# Designing a nanobody against endoribonuclease EndoA

Target, EndoA from an unclassified Clostridium: MKKEKYEIGDIVFVSKYKYENGEDGNNHLFVIISNDNEYIPIEYFGMIVSSQIKKAKYKSNVKIIKNNENGLHQDSIVKCDYIYKFPSKNIVMKIGRVDIDDYLKFIEIYNKFLEKVNEKITEKINL

Starting nanobody, numbered sequentially rather than by an antibody scheme: EVQLVESGGGLVQPGGSLRLSCAASGRTESISYAGWFRQAPGKGRELVASINMDSPLTYYPDSVEGRFTISRDNAKRMVYLQMNSLRAEDTAVYYCAALTLSEGGEWFLYWGQGTQVTVSS

Here is the predicted structure of the unmutated complex.
């Protein structure tokens, strides 16, 4: 039986998937952040990699420079404000892999974004 | 638009070799990544090899690592799959695929029609 396993930090191309909010997904590149912890994962979790480099001005977006390890066609951004779930069957190919320093930065920014959201919710409850 | 045409499939004995070719036409300059996939009867389509069109980066699943080699010739608009030490379980229809990025930042995936590879004594 063939073993298909992707690791944290892999950049993958995912075809046509549905977001958990019910919206139809387009083709995207993702950086894998985690999986479903099964022996053979059937679901992965990732952040969008986008070629829209001008959006690096947003605080939750991290610029990443193309190199031979990450395999990116051009300099890109990683959108660290949301982690998407997608089935392993929709992963079409592996593009490359981000280094550990980039991965840690993505997680740091995601956690900081969550802190801001939680602060906003707390303020509304105390009204 | 990109069109892909595979060739080189056929019948081969176990332990044998085949070389598949994928000829790309149309707007081939937009191809960023290419790959070979296979589909055996009653199974889903699975990645066999992928290649970056701008660097030597390649990827293989464990089932073919060390036996299959993907390569490209950008000047001839060709992607190849060299298959060595073939086994019966390699029997499948093999498809070439190309991944393109549009000016608007959208990814498109193109497929060929496939070529049959049969490994049998």
């Amino acid at each position: 039986m063939k073993k298909e396993k992707y690791e944290i930090g892999d950049i993958v191309f995912v075809s046509k998937y549905k977001y958990e909010n019910g919206e139809d997904g387009n083709n995207h590149l993702f950086v894998i952040i985690s999986n479903d912890n099964e022996y053979i994962p059937i679901e992965y979790f990732g952040m969008i990699v986008s070629s829209q480099i001008k959006k690096a001005k947003y605080k939750s977006n991290v610029k990443i420079i193309k190199n031979n390890e990450n395999g990116l066609h051009q300099d890109s951004i990683v959108k660290c404000d949301y982690i998407y779930k997608f089935p392993s069957k929709n992963i079409v190919m592996k593009i490359g892999r981000v280094d550990i320093d980039d991965y840690l930065k993505f997680i740091e920014i995601y956690n900081k974004f969550l802190e801001k959201v939680n602060e906003k919710i707390t303020e509304k409850i105390n009204l | 638009e990109v069109q892909l045409v595979e060739s080189g499939g056929g019948l081969v004995q176990p332990g044998g070799s085949l070389r598949l070719s994928c000829a790309a036409s149309g707007r081939t300059e937009s191809i960023s990544y290419a790959g070979w996939f296979r589909q055996a009867p009653g199974k889903g389509r699975e990645l066999v090899a992928s290649i970056n069109m701008d660097s030597p980066l390649t990827y293989y699943p464990d089932s073919v690592e060390g036996r299959f080699t993907i390569s490209r010739d950008n000047a001839k608009r060709m992607v190849y799959l060299q298959m060595n030490s073939l086994r019966a379980e390699d029997t499948a229809v093999y498809y070439c695929a190309a991944l393109t990025l549009s000016e608007g930042g959208e990814w498109f995936l193109y497929w060929g029609q496939g070529t049959q590879v049969t490994v049998s004594s």

All structures and binding outcomes here are computed, not measured.

## Variant 1

Problem: With leucine in place of the binder's Ser32 and arginine in place of Tyr33, does predicted binding match, exceed or fall short of the starting design's?

Solution: It falls far short, so the starting design remains the incumbent. Originally, these CDR1 residues rest against target His73 and Ile95, and Tyr33 hydrogen-bonds to the target backbone at Gly71 and His73. Losing the tyrosine may be costly, but the changes come together and the variant cannot be placed reliably.

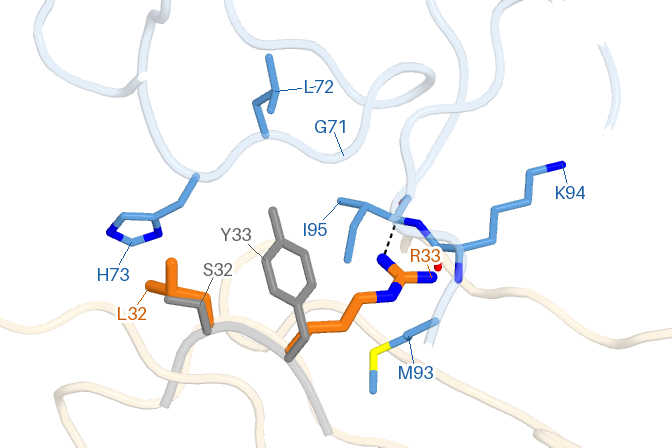
Leucine and arginine (orange) replace Ser32 and Tyr33 (gray) near target Gly71, His73 and Ile95 (blue). These views use one predicted model apiece and draw its polar contacts as dashes; the discussion ignores those that don't recur across predictions.

## Variant 2

Problem: True or false: aspartate in place of Tyr59 boosts predicted affinity.

Solution: True, and this becomes the incumbent. The CDR2 tyrosine lies against target Lys94, Ile95 and Gly96, whereas aspartate only grazes Lys94. A small, negative side chain may suit the positive lysine better than a ring does.

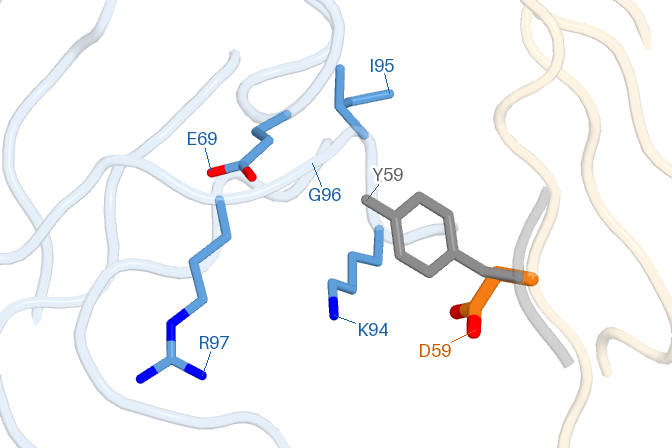
Aspartate replaces Tyr59 near target Lys94, Ile95 and Gly96.

## Variant 3

Problem: Does tryptophan in place of Asp59 tend to improve or spoil modelled binding?

Solution: It spoils it badly, so aspartate stays. Tryptophan makes fuller contact with target Lys94, but the added bulk or lost charge apparently outweighs that.

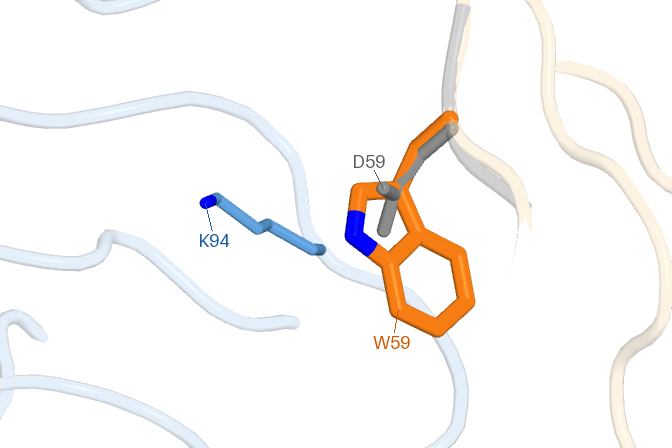
Tryptophan replaces Asp59 beside target Lys94.

## Variant 4

Problem: Is glycine in place of Asn52 expected to make the binder stickier?

Solution: No, predicted binding is about the same, and the incumbent stands. This CDR2 position loses its hydrogen bond to the backbone of target Gly71. The binder's Pro56 and Leu57 settle against target Asn68, perhaps compensating.

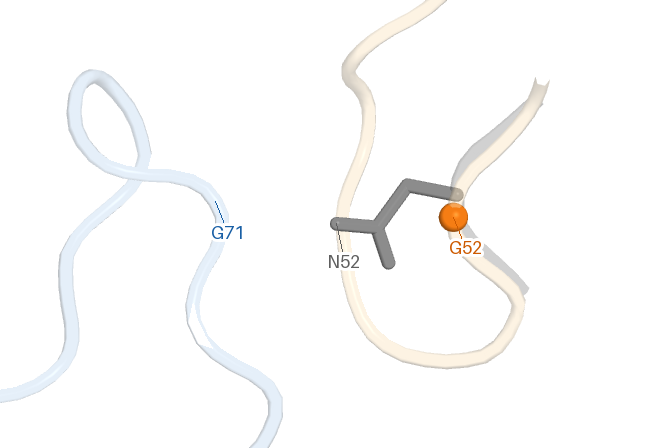
Glycine replaces Asn52 beside target Gly71.

## Variant 5

Problem: What is the predicted impact of phenylalanine in place of Leu57, asparagine in place of Asp59, arginine in place of Leu99 and serine in place of Leu101?

Solution: Strongly negative, and none is kept. In the incumbent, Leu99 in CDR3 rests on target Phe13, while the other three make only glancing contacts. A charge may be unwelcome beside that nonpolar ring, but the variant has no trustworthy bound structure and no change is isolated.

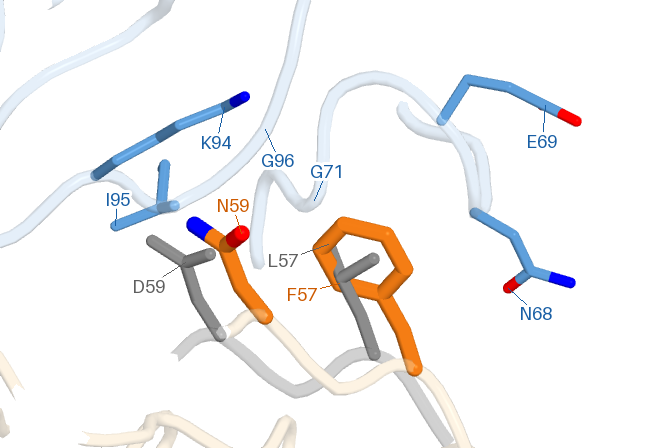
Phenylalanine and asparagine replace Leu57 and Asp59 near target Asn68, Lys94 and Ile95.

## Variant 6

Problem: Determine whether isoleucine in place of Leu109 retains, exceeds or falls short of the incumbent's computed binding.

Solution: It retains it, and leucine stays. This CDR3 residue keeps its contact with target Val92 but loses Phe13, suggesting some tolerance in the shape of its hydrophobic side chain.

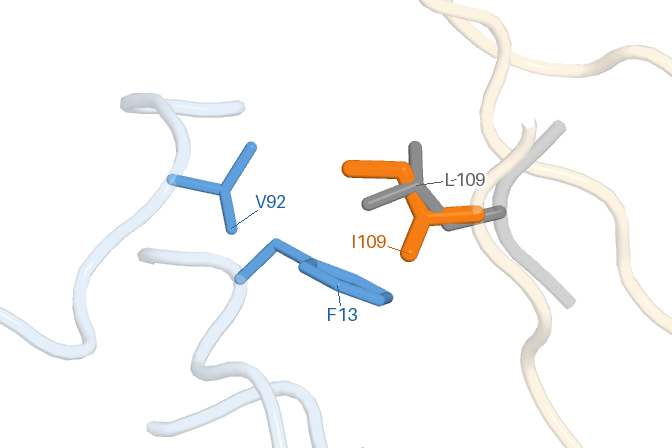
Isoleucine replaces Leu109 near target Phe13 and Val92.

## Variant 7

Problem: True or false: arginine in place of Ser32, with lysine in place of Asp54, raises predicted affinity.

Solution: True, and both are carried forward. Arg32 keeps serine's contact with target His73 and adds a hydrogen bond to it from its own backbone. Lys54 lies against that histidine, where aspartate made a hydrogen bond. The binder's Asn52 now also bonds to the histidine, while Tyr33 trades its bond to the histidine's backbone for packing. Longer side chains may enclose this target residue better, though neither change earns the credit alone.

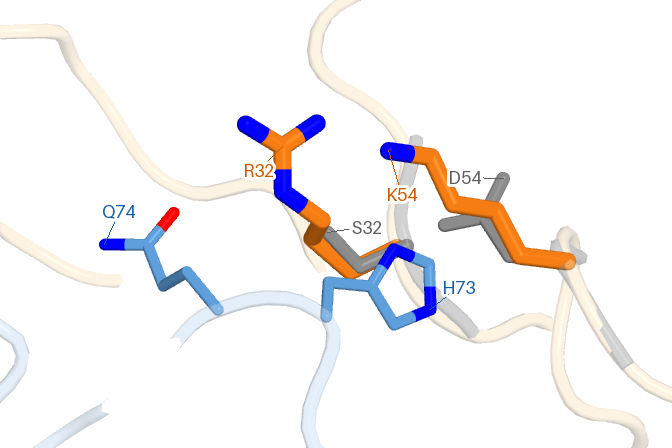
Arginine and lysine replace Ser32 and Asp54 near target His73 and Gln74.

## Variant 8

Problem: Does serine in place of Glu29 tend to help or harm predicted binding?

Solution: It seems to do neither, so glutamate stays. Neither side chain at this CDR1 position makes lasting contact with the target.

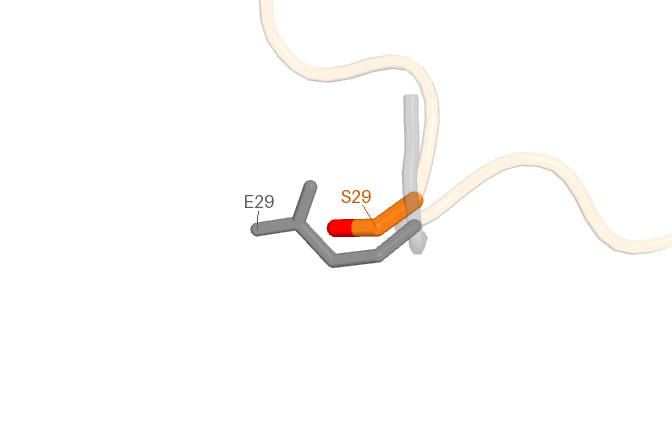
Serine replaces Glu29, with no target residue close enough to draw.

## Variant 9

Problem: Is the binder predicted to be stickier with leucine in place of Ser55, valine in place of Leu99, glutamine in place of Leu101 and serine in place of Phe108?

Solution: Yes, and this becomes the incumbent. In CDR2, Leu55 rests on target Gly71, where serine only brushed target Asn68. In CDR3, Val99 keeps target Phe13 and adds Met93, while Gln101 turns a faint contact with target Ser51 into a hydrogen bond. Position 108 stays peripheral, and Lys54 gains a bond to the backbone of target His73. Better nonpolar fit and new polar contacts plausibly contribute, but their shares cannot be separated.

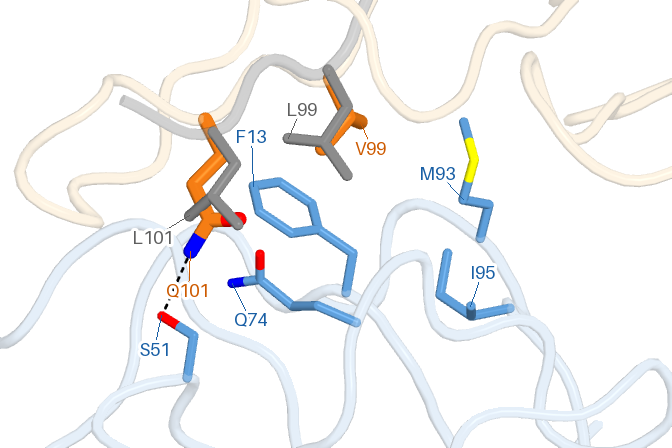
Valine and glutamine replace Leu99 and Leu101 near target Phe13, Ser51 and Met93.

## Variant 10

Problem: How would you describe the modelled impact of serine in place of Asn52, tyrosine in place of Asp59, serine in place of Gly104 and tyrosine in place of Gly105?

Solution: Negative, so the incumbent stands. The shorter Ser52 still bonds to target His73 but no longer to the Gly71 backbone. Tyr59 leans on target Lys94, Tyr105 on target Ser51 and Gln52, and Ser104 stays out of steady contact. The lost bond and the removal of Asp59, favored in variant 2, may outweigh the added packing.

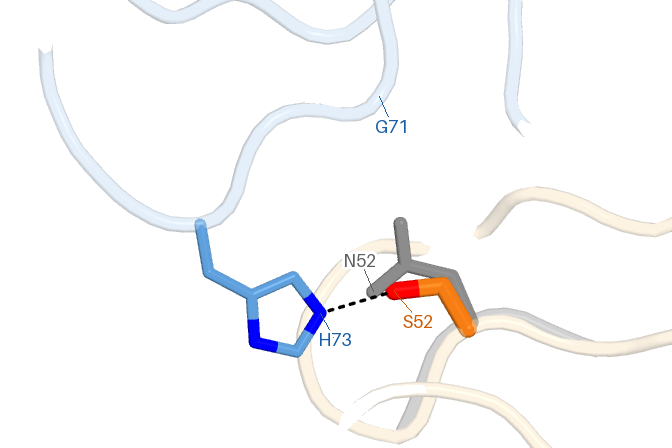
Serine replaces Asn52 near target Gly71 and His73.

## Variant 11

Problem: Determine whether alanine in place of Ser108 retains, exceeds or falls short of the incumbent's predicted binding.

Solution: It retains it, and serine stays. Both residues merely skim target Phe13 and Asn27, so the hydroxyl appears to contribute little.

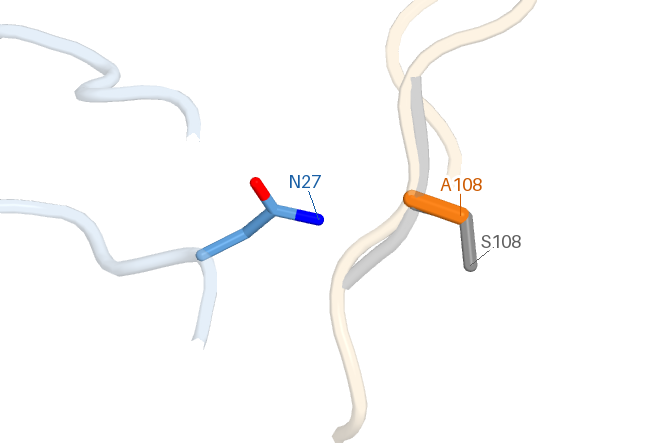
Alanine replaces Ser108 near target Asn27.

## Variant 12

Problem: True or false: tyrosine in place of Leu57, with leucine in place of Trp107, boosts computed affinity.

Solution: False; computed affinity drops, and neither is kept. Position 57 shifts from target Asn68 to Ile95 and Gly96. Leu107 meets target Phe13, Asn27, His28 and Leu29, as tryptophan does, though it may cover them less fully. Hydrogen bonds from Lys54 to target His73 and from Gln101 to target Ser51 also vanish, suggesting a wider disturbance that either change could cause.

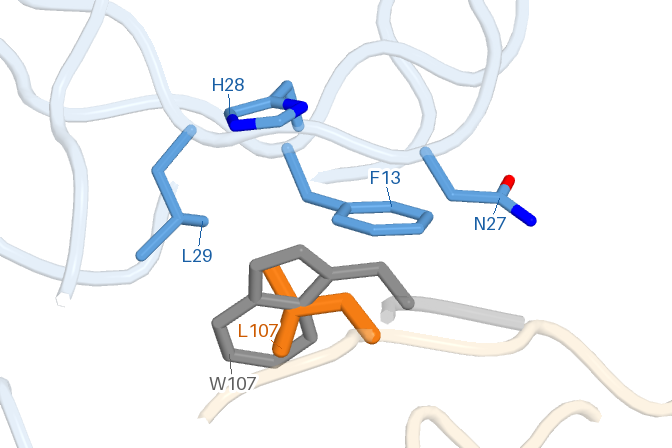
Leucine replaces Trp107 near target Phe13, Asn27, His28 and Leu29.

## Variant 13

Problem: Does predicted binding tend to improve or suffer with aspartate in place of Glu29, serine in place of Asn52, and tyrosine in place of both Asp59 and Gly105?

Solution: It suffers greatly, and the incumbent holds. As in variant 10, Ser52 loses the bond to target Gly71, while the tyrosines meet target Lys94, Ser51 and Gln52. Asp29 has no stable target partner, so the contacts do not explain why this drop is larger.

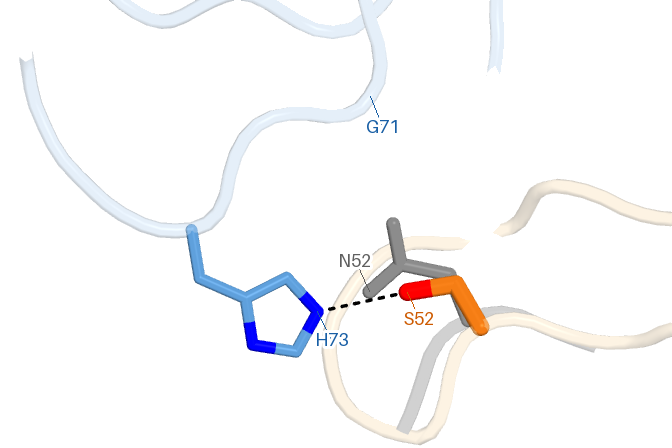
Serine replaces Asn52 beside target Gly71 and His73.

## Variant 14

Problem: Is lysine in place of Arg32, with isoleucine in place of Leu109, expected to make the binder stickier?

Solution: No, predicted binding stays about level, and neither is adopted. Lys32, also long and positive, reproduces arginine's packing and backbone bond with target His73. Ile109 touches target Phe13 as well as Val92, whereas leucine now meets only Val92. This reverses the pattern of variant 6, suggesting that the extra contact matters little.

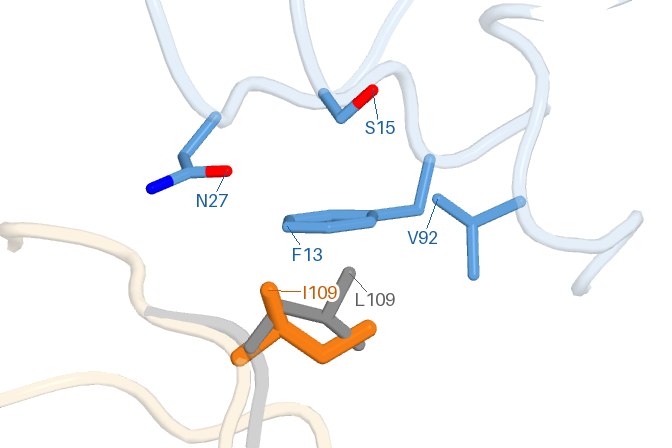
Isoleucine replaces Leu109 near target Phe13, Ser15, Asn27 and Val92.

## Variant 15

Problem: What is the predicted impact of tyrosine in place of Arg32, serine in place of both Asn52 and Leu55, and leucine in place of Val99?

Solution: Negative, and the incumbent stays. Tyr32 still touches target His73 but loses the hydrogen bond, and Ser52 disengages. Ser55 gives up target Gly71, Leu99 gives up target Met93, and Lys54 loses its bond to the target backbone. These losses seem to outweigh new contacts from Tyr33, Gln101 and Trp107 to target His73, and relief of the like-charge pairing of Lys54 with target Lys66.

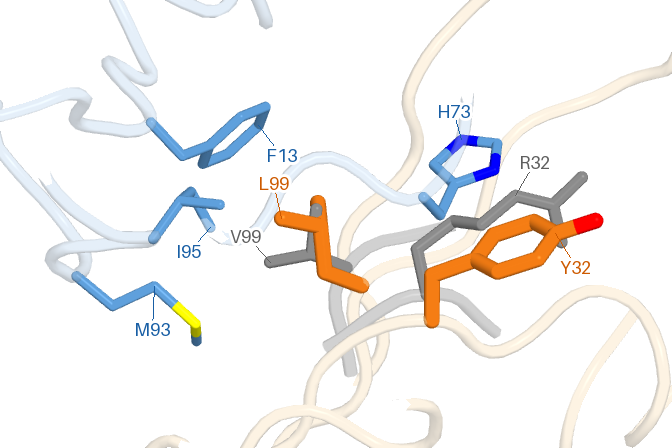
Leucine and tyrosine replace Val99 and Arg32 near target Phe13, His73 and Met93.

## What the target wants

Variant 9 is the best overall, predicted to bind far better than the start: EVQLVESGGGLVQPGGSLRLSCAASGRTESIRYAGWFRQAPGKGRELVASINMKLPLTDYPDSVEGRFTISRDNAKRMVYLQMNSLRAEDTAVYYCAAVTQSEGGEWSLYWGQGTQVTVSS

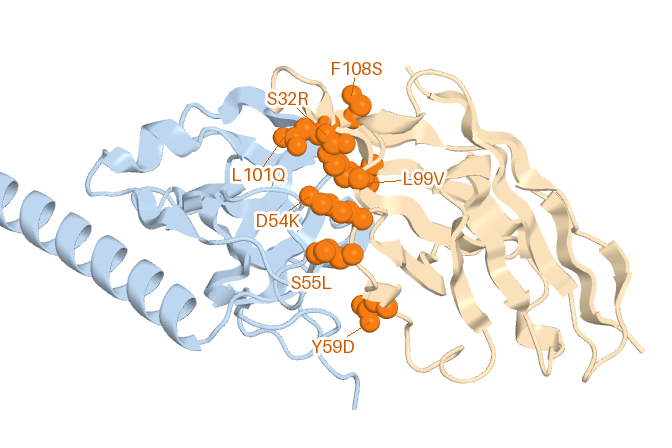
The final complex shows the target in pale blue, the binder in pale orange and the side chains changed from the start as orange spheres.

The predictions favor a binder that surrounds the target loop at Gly71 and His73. On the binder, that means a long arginine or lysine at 32, hydrogen bonds from Tyr33, Asn52 and Lys54, and nonpolar packing from Leu55, with Leu57 against target Asn68. Most of this evidence comes from grouped changes, and glycine is tolerated at 52 in an earlier design.

They also favor hydrophobic cover for the target's strands: Val99 on target Phe13 and Met93, Trp107 across target Phe13 and Asn27 to Leu29, and leucine or isoleucine at 109 on target Val92. The framework's Phe37, Leu47 and Ser50, never varied, meet target Met93. Toward the edges, the preferred design has Gln101 bonding to target Ser51 and a small, acidic residue at 59, while binder positions 29 and 108 appear permissive.

The predictions argue against an aromatic ring at 59, even though it adds contact. Less certainly, they discourage arginine at 33 or 99, serine at 52, and tyrosine at 57 paired with leucine at 107.